Q: Which surface of the target does this nanobody cover?

A: The target is a SnoaL-like domain-containing protein from Xanthobacteraceae. The nanobody lies across a largely helical face, and its CDR3 loop reaches the edge of a neighbouring strand. Every structure and outcome discussed here is computed, and none comes from a measurement.

Q: Here is the target sequence: MDNATIISQLYESFARGDVTAVLERLDPAVEWFEAEGYPAVGGRHVGHAGVVEALSRVAADWDQLALIPDRFVAQDNCVIVLGVVSGSYRASRKSFRSRFAHEWLLRNGLVTLWRAHLDTALVREATTG

And the starting nanobody, numbered sequentially rather than by an antibody scheme: QVQLQESGGGLVQAGGSLRLSCAASGRITDNNTMAWFRQTPGKEREFVAAIILSTDRTLYADSVKGRLTISRGNAKNTVSLQMNVLKPDDTAVYYCAAIKFENGEIDGYWGQGTQVTVSS

Predicted complex (target, then binder):
């Protein structure tokens, strides 16, 4: 199974709430980089526990946060996914919508790194207020 | 809408034990993840533990491994945090969280928190 297919299936597993299937594709020491503009959760998280921590913070602080991938570009051990992320920050009741780029690095069919890139000015605008 | 209520906090001496409980007043399904976080004044909430309800897989922060155990409670829609060999550094407000992943969306809820105080 090529890297692009692995990552596409990972997004499908995430969308249906299959957290176990998502974690099974992640190296036990995976580095998970949330965008720096996200309050509290921004930055580096390590391992399956770090990923679940990051997802839990996002779920608790953001209402209806949605990730819609629309393009996958693969080269060697890297898959870049483009799409749209949107959500509402619970404390401010403000929303944002941004295009994202997700960087996925794989080794031997396991994800070793994920990093989110997006317009953090829009995120910070939604989280202040 | 899910509402979460933590209970079981209190004052305990170092080396002691407490059992926290989190009860959900709404529907929680096997596609949810339940988590515990804790917070000391002036700091961000710190992840403690999570349980993936579809498989009962548990995950822990390094700082609590071997001392704290998350599990399903006896009643439906309940999770517990067994806290053993407590240290003063475990003093914090403990929050339950429920996380829902469905239809490409992430959603979740925080509880109100329960205070744990560990005296030396």
């Amino acid at each position: 199974m090529d890297n692009a297919t692995i990552i596409s299936q990972l997004y499908e597993s995430f969308a249906r709430g299959d957290v176990t299937a998502v974690l099974e594709r992640l190296d036990p020491a995976v580095e998970w980089f949330e965008a720096e503009g996200y309050p509290a959760v921004g930055g580096r998280h390590v391992g399956h526990a770090g990923v679940v921590e990051a997802l839990s913070r996002v779920a608790a602080d953001w209402d209806q946060l949605a990730l819609i991938p629309d393009r996958f570009v693969a080269q060697d051990n890297c898959v870049i996914v483009l799409g749209v992320v949107s959500g509402s920050y619970r404390a401010s009741r403000k929303s944002f919508r941004s295009r994202f780029a997700h960087e996925w690095l794989l080794r031997n069919g396991l994800v070793t790194l994920w990093r989110a890139h997006l317009d953090t000015a829009l995120v910070r605008e939604a989280t202040t207020g | 809408q899910v509402q979460l209520q933590e209970s079981g906090g209190g004052l305990v001496q170092a080396g002691g034990s407490l059992r926290l409980s989190c009860a959900a007043s709404g529907r929680i399904t096997d596609n949810n993840t339940m988590a515990w976080f804790r917070q000391t004044p002036g700091k961000e909430r710190e992840f403690v533990a999570a349980i993936i309800l579809s498989t009962d897989r548990t995950l822990y922060a390094d700082s609590v491994k071997g001392r704290l155990t998350i599990s399903r409670g006896n009643a439906k829609n309940t999770v517990s945090l067994q806290m053993n060999v407590l240290k003063p550094d475990d003093t914090a407000v403990y929050y339950c969280a429920a996380i829902k992943f469905e239809n490409g969306e992430i959603d979740g809820y925080w509880g109100q928190g329960t205070q744990v105080t560990v005296s030396s």

The first variant changes binder Ala50 to Tyr, Arg57 to Leu, Asp107 to Met and Gly108 to Ile. Is that harmful or helpful?

A: Ala50 grazes target Val52, Arg57 hydrogen-bonds to target His48, and Asp107 forms a salt bridge with target Arg90. The Gly108 backbone bonds to target Ala59 and Arg90. Very harmful, the predictions suggest. No reliable pose emerges. Lost polar contacts and added bulk could both matter, but no single substitution can be blamed.

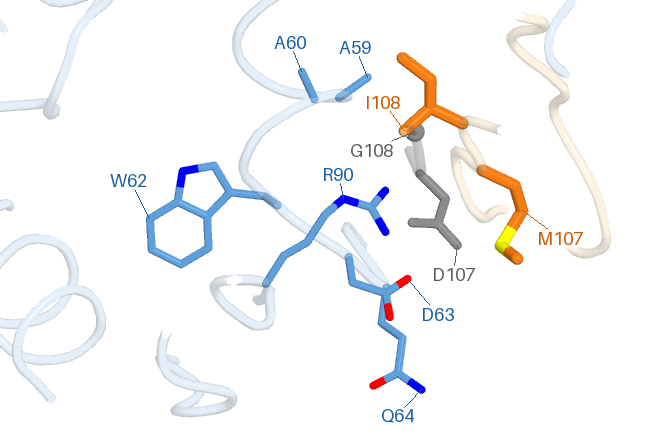
Binder Asp107 to Met and Gly108 to Ile near target Ala59, Asp63 and Arg90, with old side chains gray, new ones orange and target residues blue. Here and below, any dashes link polar atoms that lie close in one sampled model; a bond that most other predictions lack is treated as absent in the text.

Q: Verdict on Ala50 to Thr with Asn103 to Asp?

A: Ala50 in CDR2 lightly touches target Val52, while Asn103 in CDR3 shares a backbone hydrogen bond with target Ala15. Detrimental, as modelled. Thr50 sits more snugly against Val52, but Asp103 loses the backbone bond, which may outweigh that gain.

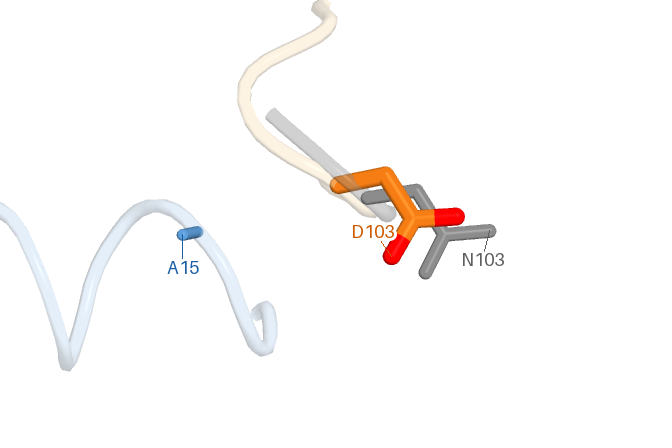
Binder Asn103 to Asp beside target Ala15.

Q: Is the effect of Tyr109 to Arg on affinity positive, negative, or null?

A: This CDR3 tyrosine only brushes target Ala60. The predicted effect is about null. The arginine lies near the like charge of target Arg90, while binder Ile106 gains contact with target Leu65, so the changes may cancel. The starting design remains the current lead.

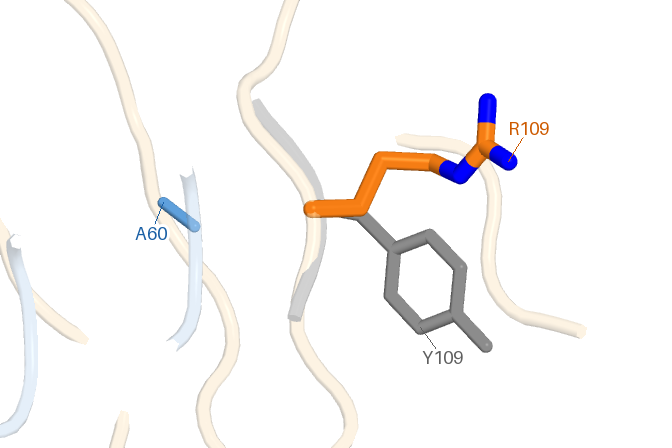
Binder Tyr109 to Arg beside target Ala60.

Q: Is Ile52 to Gly with Gly104 to Glu harmful or helpful?

A: Ile52 in CDR2 rests on target Val19, and Gly104 in CDR3 makes backbone bonds to target Ala15 and Leu67. Very harmful, by prediction. Those contacts vanish and the nanobody shifts, its framework Phe37 sliding from target Ser56 and Arg57 toward Ala49 and Val52. Removing a hydrophobic contact and crowding the loop could each contribute.

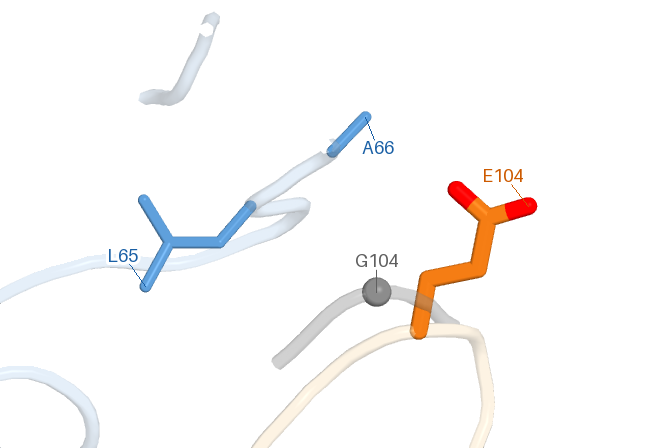
Binder Gly104 to Glu near target Leu65 and Ala66, with the old binder laid onto the new pose.

Q: Verdict on Glu105 to Thr?

A: Glu105 in CDR3 lies against Ala66 of the target strand. Beneficial, as computed, and this variant becomes the current lead. Thr105 leans on target Gln64 instead. Shedding a negative charge beside a strand that carries target Asp63 may be what helps.

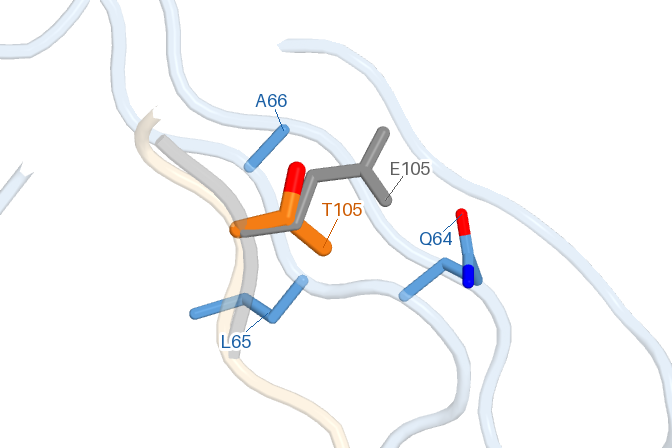
Binder Glu105 to Thr alongside target Gln64, Leu65 and Ala66.

Q: Is the effect of Gly108 to Glu positive, negative, or null?

A: The glycine's backbone bonds to target Ala59 and Arg90. Strongly negative for predicted affinity, with no dependable pose. CDR3 probably passes too close to the target helix here to fit a side chain.

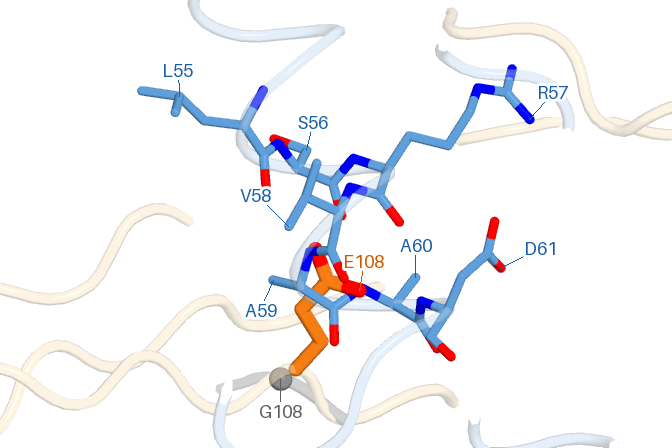
Binder Gly108 to Glu, laid onto the earlier pose, near target Ser56, Ala59 and Ala60.

Q: Is Thr29 to Ser with Tyr109 to Asn harmful or helpful?

A: In the current lead, neither Thr29 in CDR1 nor Tyr109 keeps a steady target contact. Helpful, according to the predictions, and both are carried forward. Ser29 still has no lasting contact, while Asn109 skims target Ala59, Ala60 and Arg90. Such faint contacts do not explain the gain or show which substitution supplies it.

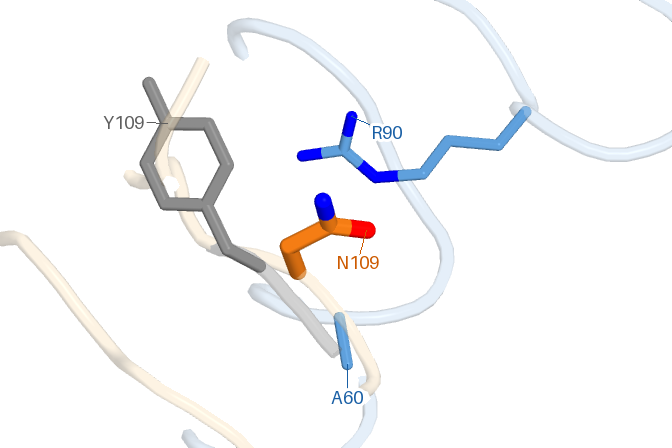
Binder Tyr109 to Asn near target Ala60 and Arg90.

Q: Verdict on Glu102 to Tyr?

A: Glu102 in CDR3 just reaches target Ala15. Neutral, as modelled, so glutamate stays. Tyrosine makes the same marginal contact, and binder Ile106 loses touch with target Phe14. The ring apparently finds nothing to bury itself against.

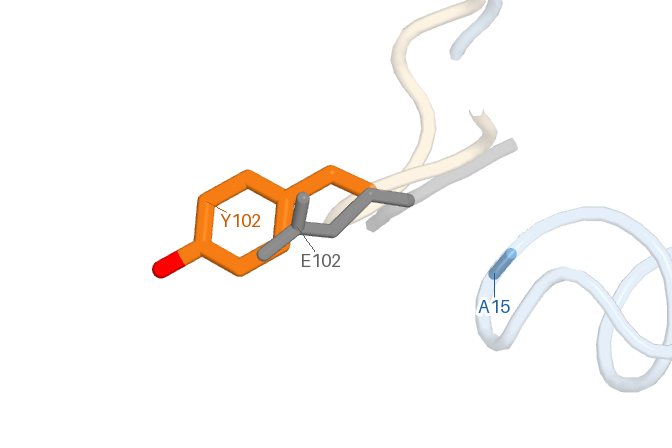
Binder Glu102 to Tyr beside target Ala15.

Q: Is the effect of Thr105 to Gln positive, negative, or null?

A: Thr105 rests on target Gln64. Essentially null in the predictions, and the current lead is unchanged. Glutamine reaches both target Gln64 and Ala66. Two differently shaped neutral residues fare alike, which supports the idea that the original glutamate's charge is the drawback.

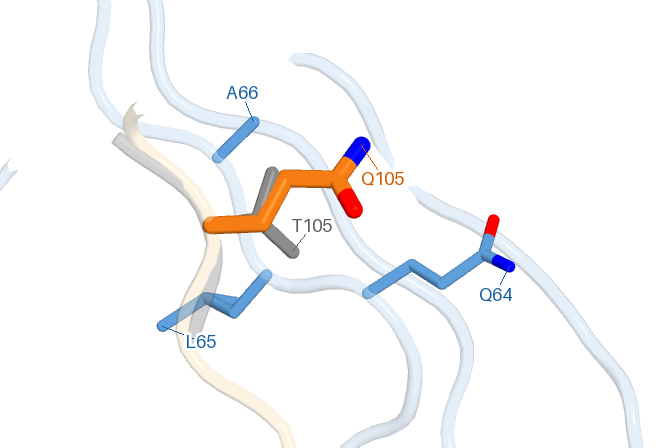
Binder Thr105 to Gln alongside target Gln64, Leu65 and Ala66.

Q: Take Thr33 to Val, Ile99 to Tyr, Thr105 to Gln and Ile106 to Thr together. Harmful or helpful?

A: Thr33 in CDR1 grazes target Val19 and Val52. In CDR3, Ile99 covers target Ser56 and Ala59, and Thr105 meets target Gln64. Ile106 nestles among target Phe14, Val58, Ala59 and Leu65, with a backbone bond to Leu65. Helpful, the modelling suggests, and all four enter the current lead.

Val33 packs against target Val19. Tyr99 extends to target Leu55 and hydrogen-bonds to Ser56. Thr106 bonds through its hydroxyl to the target backbone at Trp62 and Leu65, and through its own backbone to Gln64 and Leu65. Meanwhile, binder Ile52 leaves target Val19, and binder Asp107 loses both its salt bridge and its closeness to the like charge of target Asp63. Satisfying the strand's exposed backbone groups and covering more helix plausibly help, but the credit belongs to the set. Only Gln105 appears alone, and there it is neutral.

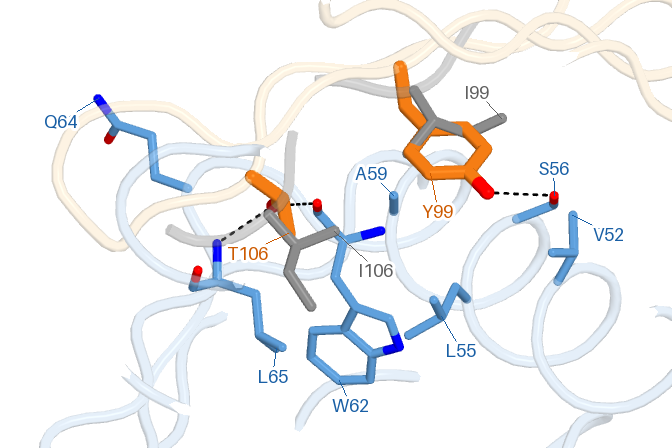
Binder Ile106 to Thr and Ile99 to Tyr near target Leu55, Ser56, Trp62, Gln64 and Leu65.

Q: Verdict on Asn109 to Trp?

A: Asn109 skims target Ala59, Ala60 and Arg90. Detrimental, as computed. Tryptophan engages them no better. Binder Asn32 and Ile52 gain contacts with target Gly17 and Val19 respectively, but Thr106 loses its bond to target Trp62. The bulky ring may disturb how CDR3 sits.

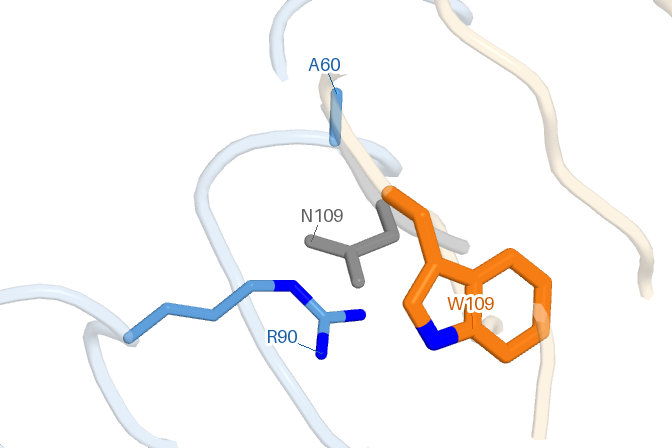
Binder Asn109 to Trp near target Ala60 and Arg90.

Q: Is the effect of Ala35 to Gln positive, negative, or null?

A: Ala35 in CDR1 makes glancing contact with target Ser56. Strongly negative for expected affinity. Glutamine packs and hydrogen-bonds there, but binder Tyr99 loses its own bond to that serine, and Thr106 loses its packing against target Leu65. The longer side chain seems to intrude on space already in use.

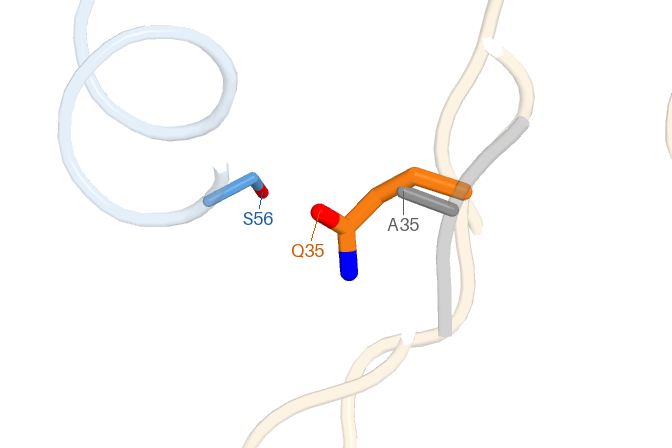
Binder Ala35 to Gln beside target Ser56.

Q: Is Gly108 to Ser harmful or helpful?

A: In the current lead, this glycine's backbone bonds to target Arg90. Very harmful, by prediction. Serine hydrogen-bonds to target Ala59 and Arg90, yet contacts rearrange elsewhere. Despite some gains, binder Phe37 loses target Glu53, Tyr99 loses target Leu55, and Gly104 loses its bond to target Ala15. Even a small side chain apparently displaces the loop.

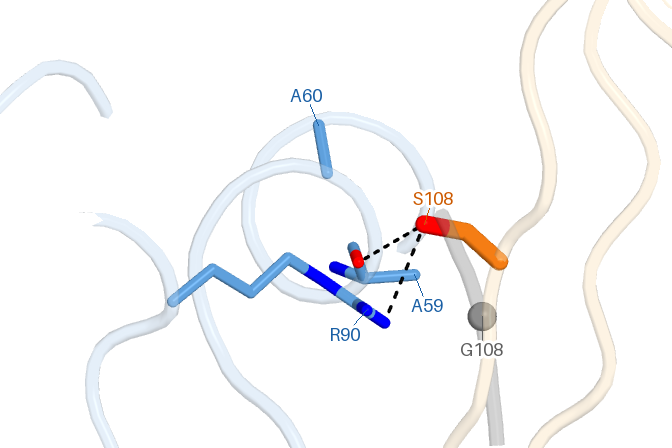
Binder Gly108 to Ser near target Ala59, Ala60 and Arg90.

Q: Verdict on binder Ala50 to Pro, Arg57 to Gly, Ala97 to Pro and Gly108 to Glu?

A: The alanines brush target Val52 and Ala60 respectively, Arg57 bonds to target His48, and Gly108 to target Arg90. Severely detrimental, as modelled, with no trustworthy pose. Glu108 alone has that effect in an earlier variant and may suffice here, although prolines could also distort the nanobody's strands.

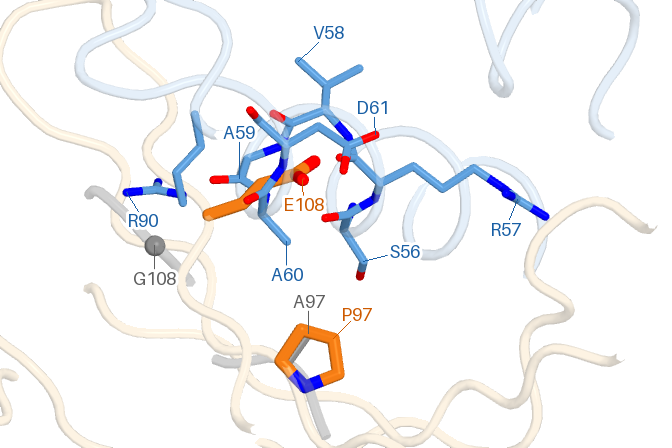
Binder Gly108 to Glu and Ala97 to Pro, laid onto the earlier pose, near target Ala59, Ala60 and Arg90.

Q: Is the effect of Ala35 to Arg positive, negative, or null?

A: The alanine's methyl group just reaches target Ser56. The predicted effect is strongly negative, and the nanobody cannot be placed with confidence. Together with the glutamine result, this suggests too little room for a long side chain.

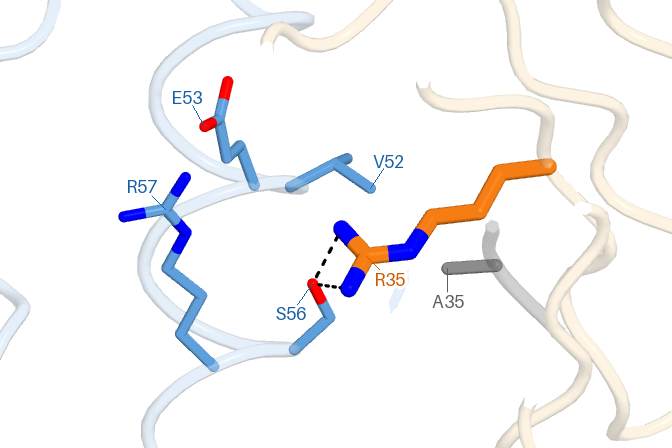
Binder Ala35 to Arg near target Val52, Glu53, Ser56 and Arg57.

Q: Is binder Arg57 to His with Gly104 to Glu harmful or helpful?

A: Arg57 in CDR2 lies against target His48 and hydrogen-bonds to it, while Gly104 bonds to the backbone of target Ala15. Harmful, the predictions indicate. His57 only grazes target Leu23, and Glu104 touches Ala15 without the backbone bond. Histidine may lack the reach and glutamate the flexibility, though their effects cannot be separated.

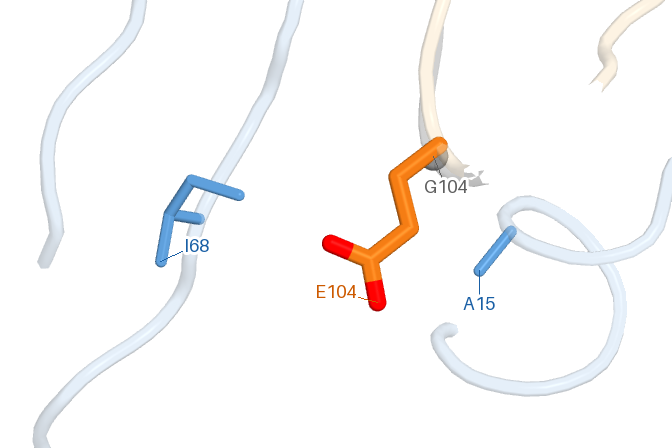
Binder Gly104 to Glu near target Ala15 and Ile68.

Q: Verdict on Val33 to Phe, Tyr99 to Leu, Phe101 to Lys and Thr106 to Gly?

A: Val33 meets target Val19, Tyr99 covers target Leu55, Ser56 and Ala59, and Thr106 bonds along the target strand. Phe101 sits among target Phe14, Val19 and Leu55. Severely detrimental, as computed. Phe33 spreads over target Val19, Val52, Leu55 and Ser56, but Leu99 and Lys101 hardly engage, and Gly106 trades the strand for a backbone bond to target Arg90. Extra CDR1 packing probably cannot replace so much of CDR3's contact.

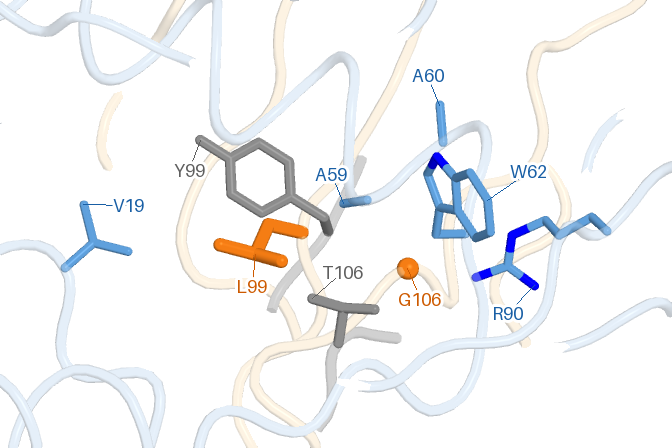
Binder Thr106 to Gly and Tyr99 to Leu near target Val19, Ala59, Trp62 and Arg90, with the old binder laid onto the new pose.

Q: Which design comes out best overall?

A: The one carrying Thr29 to Ser, Thr33 to Val, Ile99 to Tyr, Glu105 to Gln, Ile106 to Thr and Tyr109 to Asn. It is predicted to be far better than the start, with a confidently modelled interface.

Its sequence is: QVQLQESGGGLVQAGGSLRLSCAASGRISDNNVMAWFRQTPGKEREFVAAIILSTDRTLYADSVKGRLTISRGNAKNTVSLQMNVLKPDDTAVYYCAAYKFENGQTDGNWGQGTQVTVSS

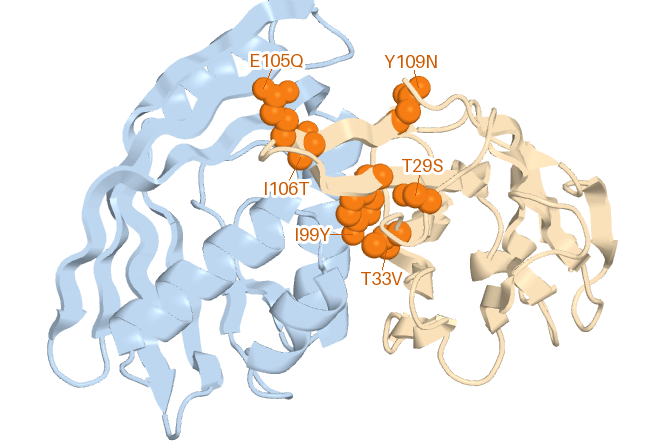
The whole final complex, with the target pale blue, the binder pale orange and side chains that differ from the start as orange spheres.

Q: So what does this target want from a binder?

A: The predictions favor hydrophobic cover for its helices and hydrogen-bond partners for its strand edge. In the best design, aromatic Phe101 and Tyr99, with Val33, cover the patch around target Phe14, Val19 and Leu55, while small, polar Thr106 bonds along the strand. Binder Phe37, Phe47, Leu59 and Trp110 line the helix from target His48 to Asp61, and binder Arg57 reaches His48.

They also favor glycine at binder position 108 and probably 104, a small residue at 35, an uncharged one at 105, and perhaps a compact polar one at 109. They disfavor stripping CDR3 of its aromatic and strand contacts, or adding bulk at 35 or 108, even when the new side chain makes a hydrogen bond of its own.